# A minibinder against a Eubacteriales sugar phosphate isomerase/epimerase

This site on a sugar phosphate isomerase/epimerase from Eubacteriales mixes acidic and basic side chains with loop backbone and scattered hydrophobic groups. Its chemical problem is that water already satisfies exposed polar groups, so a binder must compensate for the water it displaces.

Target sequence: MATIYLCSTLLWNGSLEEIFDMACQSGLDGIELWAQHFFHRKFDAGEFEKLAALYPLKSCVHSQSWDLNLASMNEGIRKQSVIEVEKSIDLAYRLGLDEVTVHPGRCTIPGTGAPYEAYLRQSFQEILEYAKKRQIDVSLEIMEKIPKEFVTTMDAMKRVCGDLFDQFVYTLDVAHCDSEEEVLTTLQDYRPHISKLHISNRKGPKFHTPLNEGDYDMEKLLPRLARYDLPMVIEGLDSSRDFSTAKQNIQFIQHIFNGGNQDEKEIRSNFNRRTGCICSGRMSEQFC

Starting minibinder, 63 residues: GAAQLLRDFQPIFEEQKATGGDKSAFYQEYKKAKREFVDSGDPTEDDQDEMRDFRRAVSRYLR

Co-folded model of the target and the binder:
Amino acid sequence: MATIYLCSTLLWNGSLEEIFDMACQSGLDGIELWAQHFFHRKFDAGEFEKLAALYPLKSCVHSQSWDLNLASMNEGIRKQSVIEVEKSIDLAYRLGLDEVTVHPGRCTIPGTGAPYEAYLRQSFQEILEYAKKRQIDVSLEIMEKIPKEFVTTMDAMKRVCGDLFDQFVYTLDVAHCDSEEEVLTTLQDYRPHISKLHISNRKGPKFHTPLNEGDYDMEKLLPRLARYDLPMVIEGLDSSRDFSTAKQNIQFIQHIFNGGNQDEKEIRSNFNRRTGCICSGRMSEQFC
Amino acid sequence: GAAQLLRDFQPIFEEQKATGGDKSAFYQEYKKAKREFVDSGDPTEDDQDEMRDFRRAVSRYLR
């Protein structure tokens, strides 16, 4: 049975209630709440807590990452980047959540001998210490293979982390791999360290396309990924008001895992709006 | 202290696993216990590591 989360940025212009409603009514299992989204929209922690009590959804936090660089050679930027990740950890703590996804950093001048890995490892040490005191796991994400990214495989991440490697968990982003084979091989080799997957498709150099639009055969790949018993987070950014990208991805997920129209009928016929036990059979088992 | 809080909650988790009780209610108690652990003062590094291992066991159970 697949475990599916919705990232909040697919409803950038939505309210917290709209995000919870979309995930629950669609039979999803959780939300990855972006801290940048939470802070920018000035979402209310009390409202989140009320919604989390009403809906049978699990959540994690994605740290702030936009305009930040944990590997920066500019110490002022590196320090502020750590502070913004720490604020994201504080949000997870405030909301009663256990995991924060963190992007590593980028190099500015590739091949110059600048010690970007050492800068990044220092940031990782600071972030780990902060999160550990709050009993929150840091899930470090494997990044896309572009010239300025240098933490693009689990092997590279292990090298950067050194002795810290076993203290983190890791997020494998499917679209950041070069092939479906790389995704599956990475899972086979590193499954005990991986806490969740980010899922979206890709098309040539374009990352994070809708699941049904890209070079990966997601009809075949997603059932194979579901066998690893990991949360799969639908990733994307949709700044529209109609949430069409979220709906497109969700309809595709439902097609793959629920056989199309039949599970929609079961979800609608079991309308207990007081609890989330009726959102899906798997969620009902979790909460009922 | 922190170590005692963890030792007090561990039997509750074992009973939850043995009886198959309400996972949602257990999860709410788990979140409360985690917050009490964090707020208990200065846990040792060993206390932090043990709590982390416990949290990960709870997470696997709740999947």

All structures and changes in binding came from computational prediction, and none was measured experimentally. The binder faced the target mainly with its second and third helices. Each variant carried binder substitutions made on the current lead, initially the starting design, and was compared with that lead.

## Helix 3 beside target Gln135 and Asp137

R56I replaced an arginine that formed a salt bridge with target Asp137 and a hydrogen bond to the backbone of target Gln167. Predicted affinity was far lower, and the variant could not be placed reliably on the target. Isoleucine can make neither polar interaction, which probably accounted for the loss.

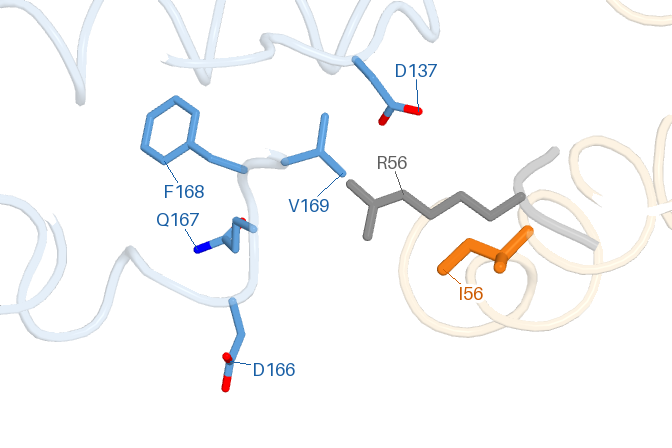
R56I overlaid on the earlier pose near target Asp137 and Gln167, with the old side chain gray, the new one orange and target residues blue. These views use one predicted model apiece and draw its polar contacts as dashes; only those that persist from model to model count as bonds in the text.

M51T changed a methionine that rested against target Gln135. This was predicted to impair binding severely, and the binding geometry became uncertain. Threonine is shorter and less suited to a helix, so lost packing and a destabilized helix were both plausible causes.

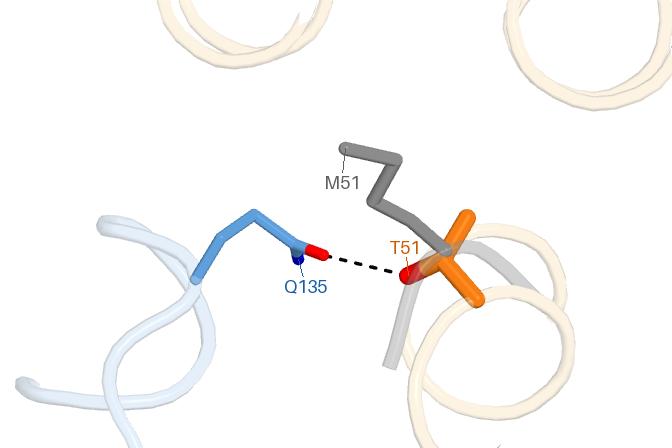
M51T beside target Gln135.

E45D+M51E shortened the glutamate paired with target Lys132 and put a charge in place of the same methionine. The variant was expected to be a much weaker binder, with no dependable placement, and the starting design remained the lead. Given the threonine result, losing binder Met51 may have been sufficient, although a contribution from E45D could not be excluded.

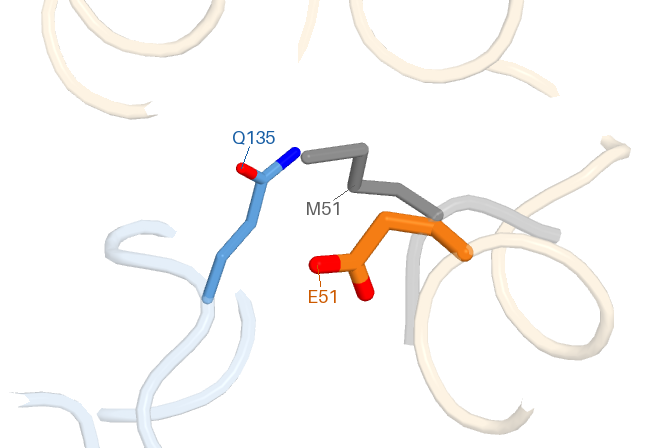
M51E beside target Gln135.

## Around target Lys132 and the binder's C terminus

E36A+D49N altered a helix 2 glutamate with no persistent target contact and a helix 3 aspartate that formed a salt bridge with target Lys132. The pair was predicted to improve binding and became the current lead. Binder Ala36 made no lasting contact, and Asn49 only grazed the lysine, so contacts did not explain the gain. Alanine's helical preference or the removal of two negative charges may have helped, but neither substitution was tested alone.

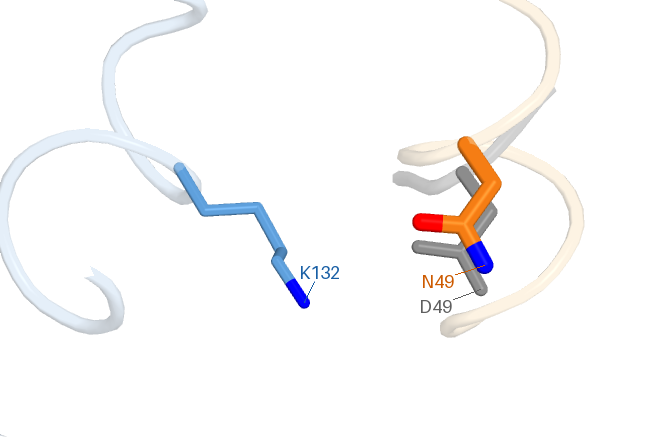
D49N beside target Lys132.

N49Y+R63Q replaced that asparagine and the terminal arginine, which touched target Pro231, hydrogen-bonded to the backbone of target Asp229 and lay near the like-charged target Arg191. Predicted affinity was essentially unchanged, and neither substitution was kept. Binder Tyr49 hydrogen-bonded to target Gln167, while Gln63 only brushed target Thr3, Lys58, Asp229 and Pro231. Gains and losses may have cancelled, or both positions may have been tolerant.

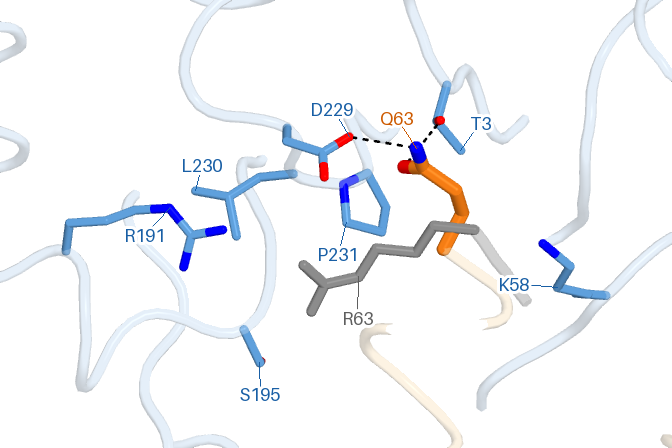
R63Q among target Thr3, Lys58, Arg191, Asp229 and Pro231.

## The face toward target Tyr93 and Gln135

R35A removed a helix 2 arginine that lay against target Tyr93 and hydrogen-bonded to its backbone. The substitution was expected to reduce affinity and was dropped. Alanine kept no stable contact, suggesting that the position benefited from a long hydrogen-bond donor able to reach the target's main chain.

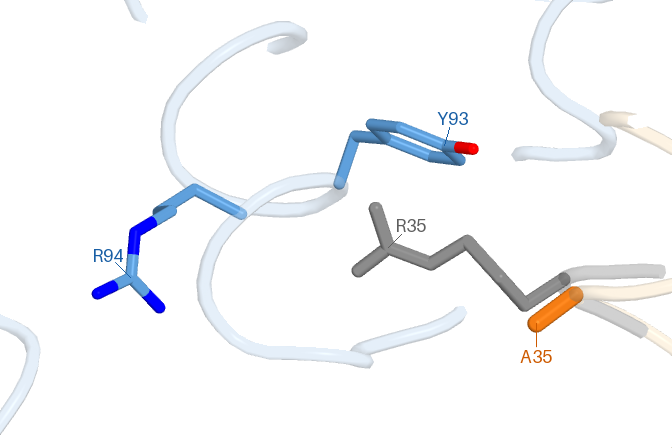
R35A near target Tyr93 and Arg94.

V38L+R55Y changed both helices. Binder Val38 nestled against target Tyr93, Arg134 and Gln135. Binder Arg55 lay along target Gln135 and Ile136, hydrogen-bonded to the glutamine's backbone and side chain, and formed a salt bridge with target Asp137. Predicted affinity fell sharply, and no trustworthy complex emerged. Leucine may have crowded the valine's niche, and tyrosine could not reproduce the arginine's charged network, but the two effects were not separable.

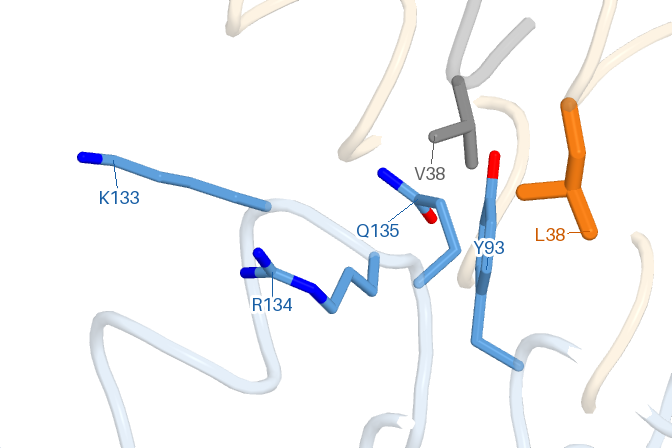
V38L among target Tyr93, Lys133, Arg134 and Gln135.

Q48M replaced a helix 3 glutamine that touched target Lys132 and hydrogen-bonded to target Gln135 through both side chain and backbone. Binding was predicted to stay about the same, so the lead was retained. Methionine preserved the backbone bond and contacted target Lys132 and Lys133, while binder Asn49 gained a hydrogen bond to target Lys132. These additions may have offset the lost side-chain bond.

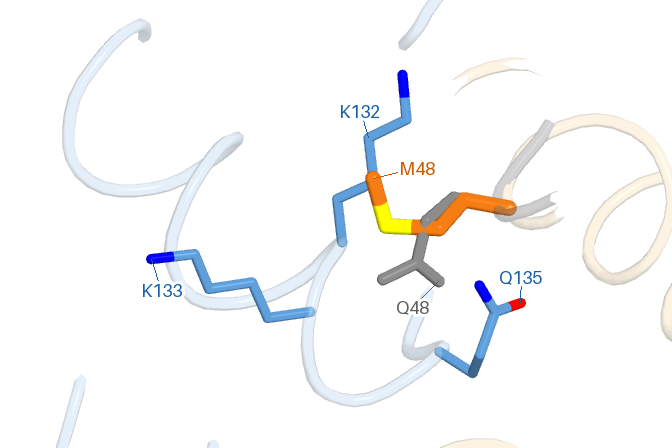
Q48M beside target Lys132, Lys133 and Gln135.

One turn along, R52L changed an arginine whose backbone hydrogen-bonded to target Gln135. The variant was expected to be a weaker binder and was set aside. Leucine contacted target Gln167 instead, and helix 2 contacts shifted as well. Binder Tyr27 took over from Tyr30 at target Asp98, binder Lys34 lost its bond to the backbone of target Leu97, and binder Arg35 gained one to target Tyr93. The cost may therefore have come from a change in how the whole binder sat.

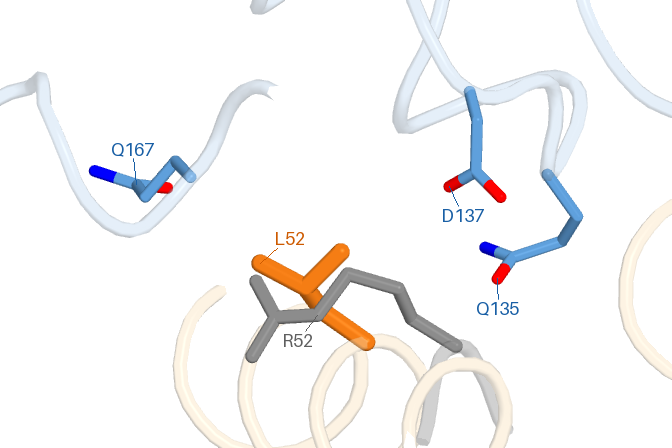
R52L near target Gln135, Asp137 and Gln167.

## Early helix 2 and binder position 55

S24F put an aromatic ring in place of a helix 2 serine that had no regular target partner. It was expected to enhance affinity and joined E36A+D49N in the current lead. Binder Phe24 lay against target Ala53, Tyr55 and Pro56, and binder Arg35 gained a hydrogen bond to the backbone of target Arg94. The ring probably helped by covering a hydrophobic patch beyond serine's reach.

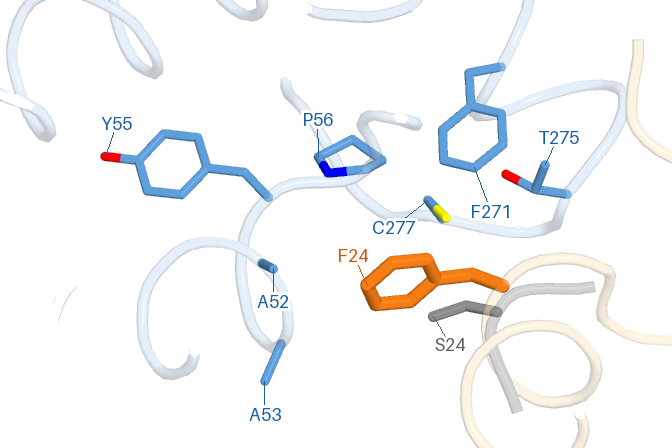
S24F with target Ala52, Ala53, Tyr55, Pro56 and Phe271.

K31E+R55H reversed the charge of a helix 2 lysine resting on target Gly96 and replaced the arginine that engaged target Gln135 and Asp137. Together they were predicted to impair binding greatly, leaving the binder's position unresolved. Histidine is shorter than arginine and mostly neutral, and the new glutamate may have been repelled by target Asp98. Either could have been responsible.

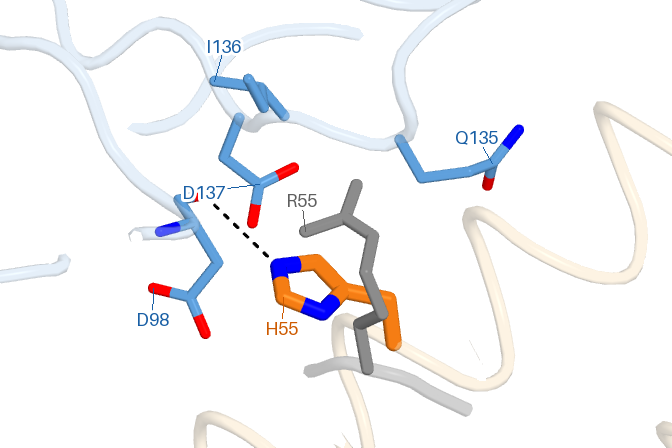
R55H near target Asp98, Gln135, Ile136 and Asp137.

K23R+Y27D changed two helix 2 residues, a lysine without lasting target contact and a tyrosine that leaned against target Lys58. Predicted affinity was lower, and the pair was not kept. Binder Arg23 also found no partner, while Asp27 formed a salt bridge with target Lys58. An exposed ion pair may have been a poor exchange for aromatic packing, though Y27D was not tested alone.

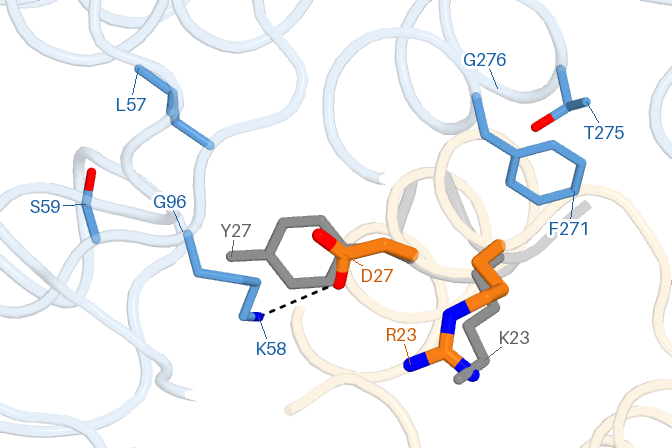
K23R+Y27D with target Leu57, Lys58, Ser59 and Gly96.

K23D+R55E placed acids at that same lysine position and at the arginine paired with target Asp137. The result was expected to be a far weaker binder, and its orientation could not be established. Repulsion between binder Glu55 and target Asp137 was a likely cause. Every replacement of Arg55 had fared similarly, which implicated that residue even though each came with a second substitution.

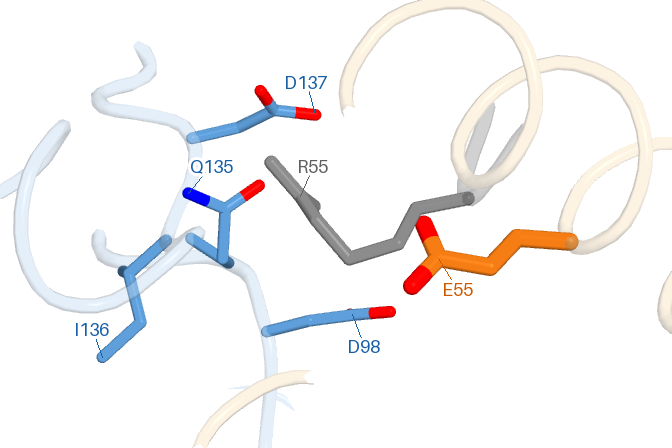
R55E near target Asp98, Gln135, Ile136 and Asp137.

## The turn between helices 2 and 3

S40A+P43A replaced a serine late in helix 2 and a proline in the following loop, neither in sustained contact with the target. Predicted affinity was higher, and both were carried forward. The alanines also made no lasting contact, and the only new feature was binder Arg52 approaching the like-charged target Lys132, so contacts offered no explanation. The pair may have steadied the helix end or let the turn position the helices more favorably.

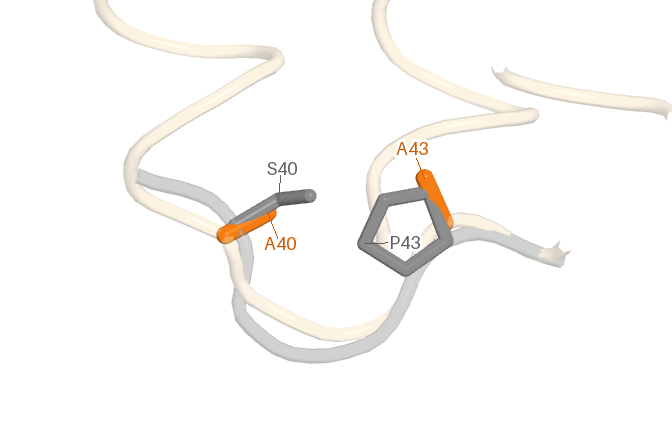
S40A+P43A, with no target residue close enough to be drawn.

## The whole interface

The best design combined S24F+E36A+S40A+P43A+D49N. It was expected to be a much stronger binder than the starting design, and its interface was modelled with confidence.

Final sequence: GAAQLLRDFQPIFEEQKATGGDKFAFYQEYKKAKRAFVDAGDATEDDQNEMRDFRRAVSRYLR

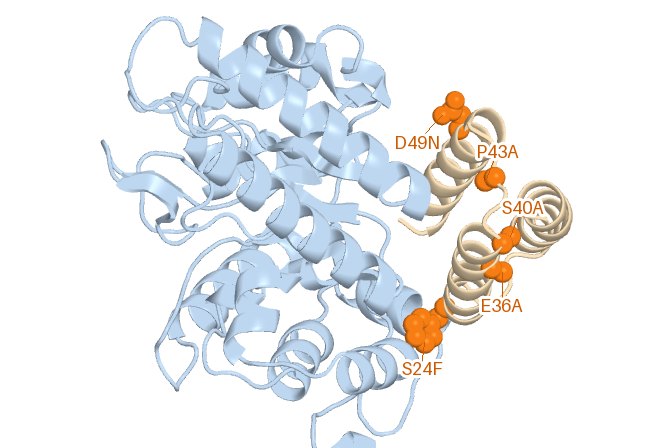
The final complex, with the target pale blue, the binder pale orange and side chains that differ from the start as orange spheres.

The predictions favored a binder that surrounded target Gln135 and met the nearby acids with long, basic side chains. Binder Arg55 and Arg56 paired with target Asp137, while Phe37, Val38 and Met51 supplied nonpolar packing around the glutamine. Binder Tyr30 and Lys34 engaged target Asp98, although neither was varied. Single substitutions supported arginine at binder positions 35, 52 and 56, methionine at 51, and phenylalanine at 24 for the patch around target Tyr55. Support for binder Arg55, Val38, Lys31 and Tyr27 came only from paired changes.

Binder positions 48, 49 and 63 appeared more permissive, and alanines at 36, 40 and 43 belonged to favorable pairs despite lying outside the interface. The predictions argued against removing or reversing the positive charges facing target Asp137, putting a short polar or acidic residue at binder position 51, and assuming that an added salt bridge would repay lost packing.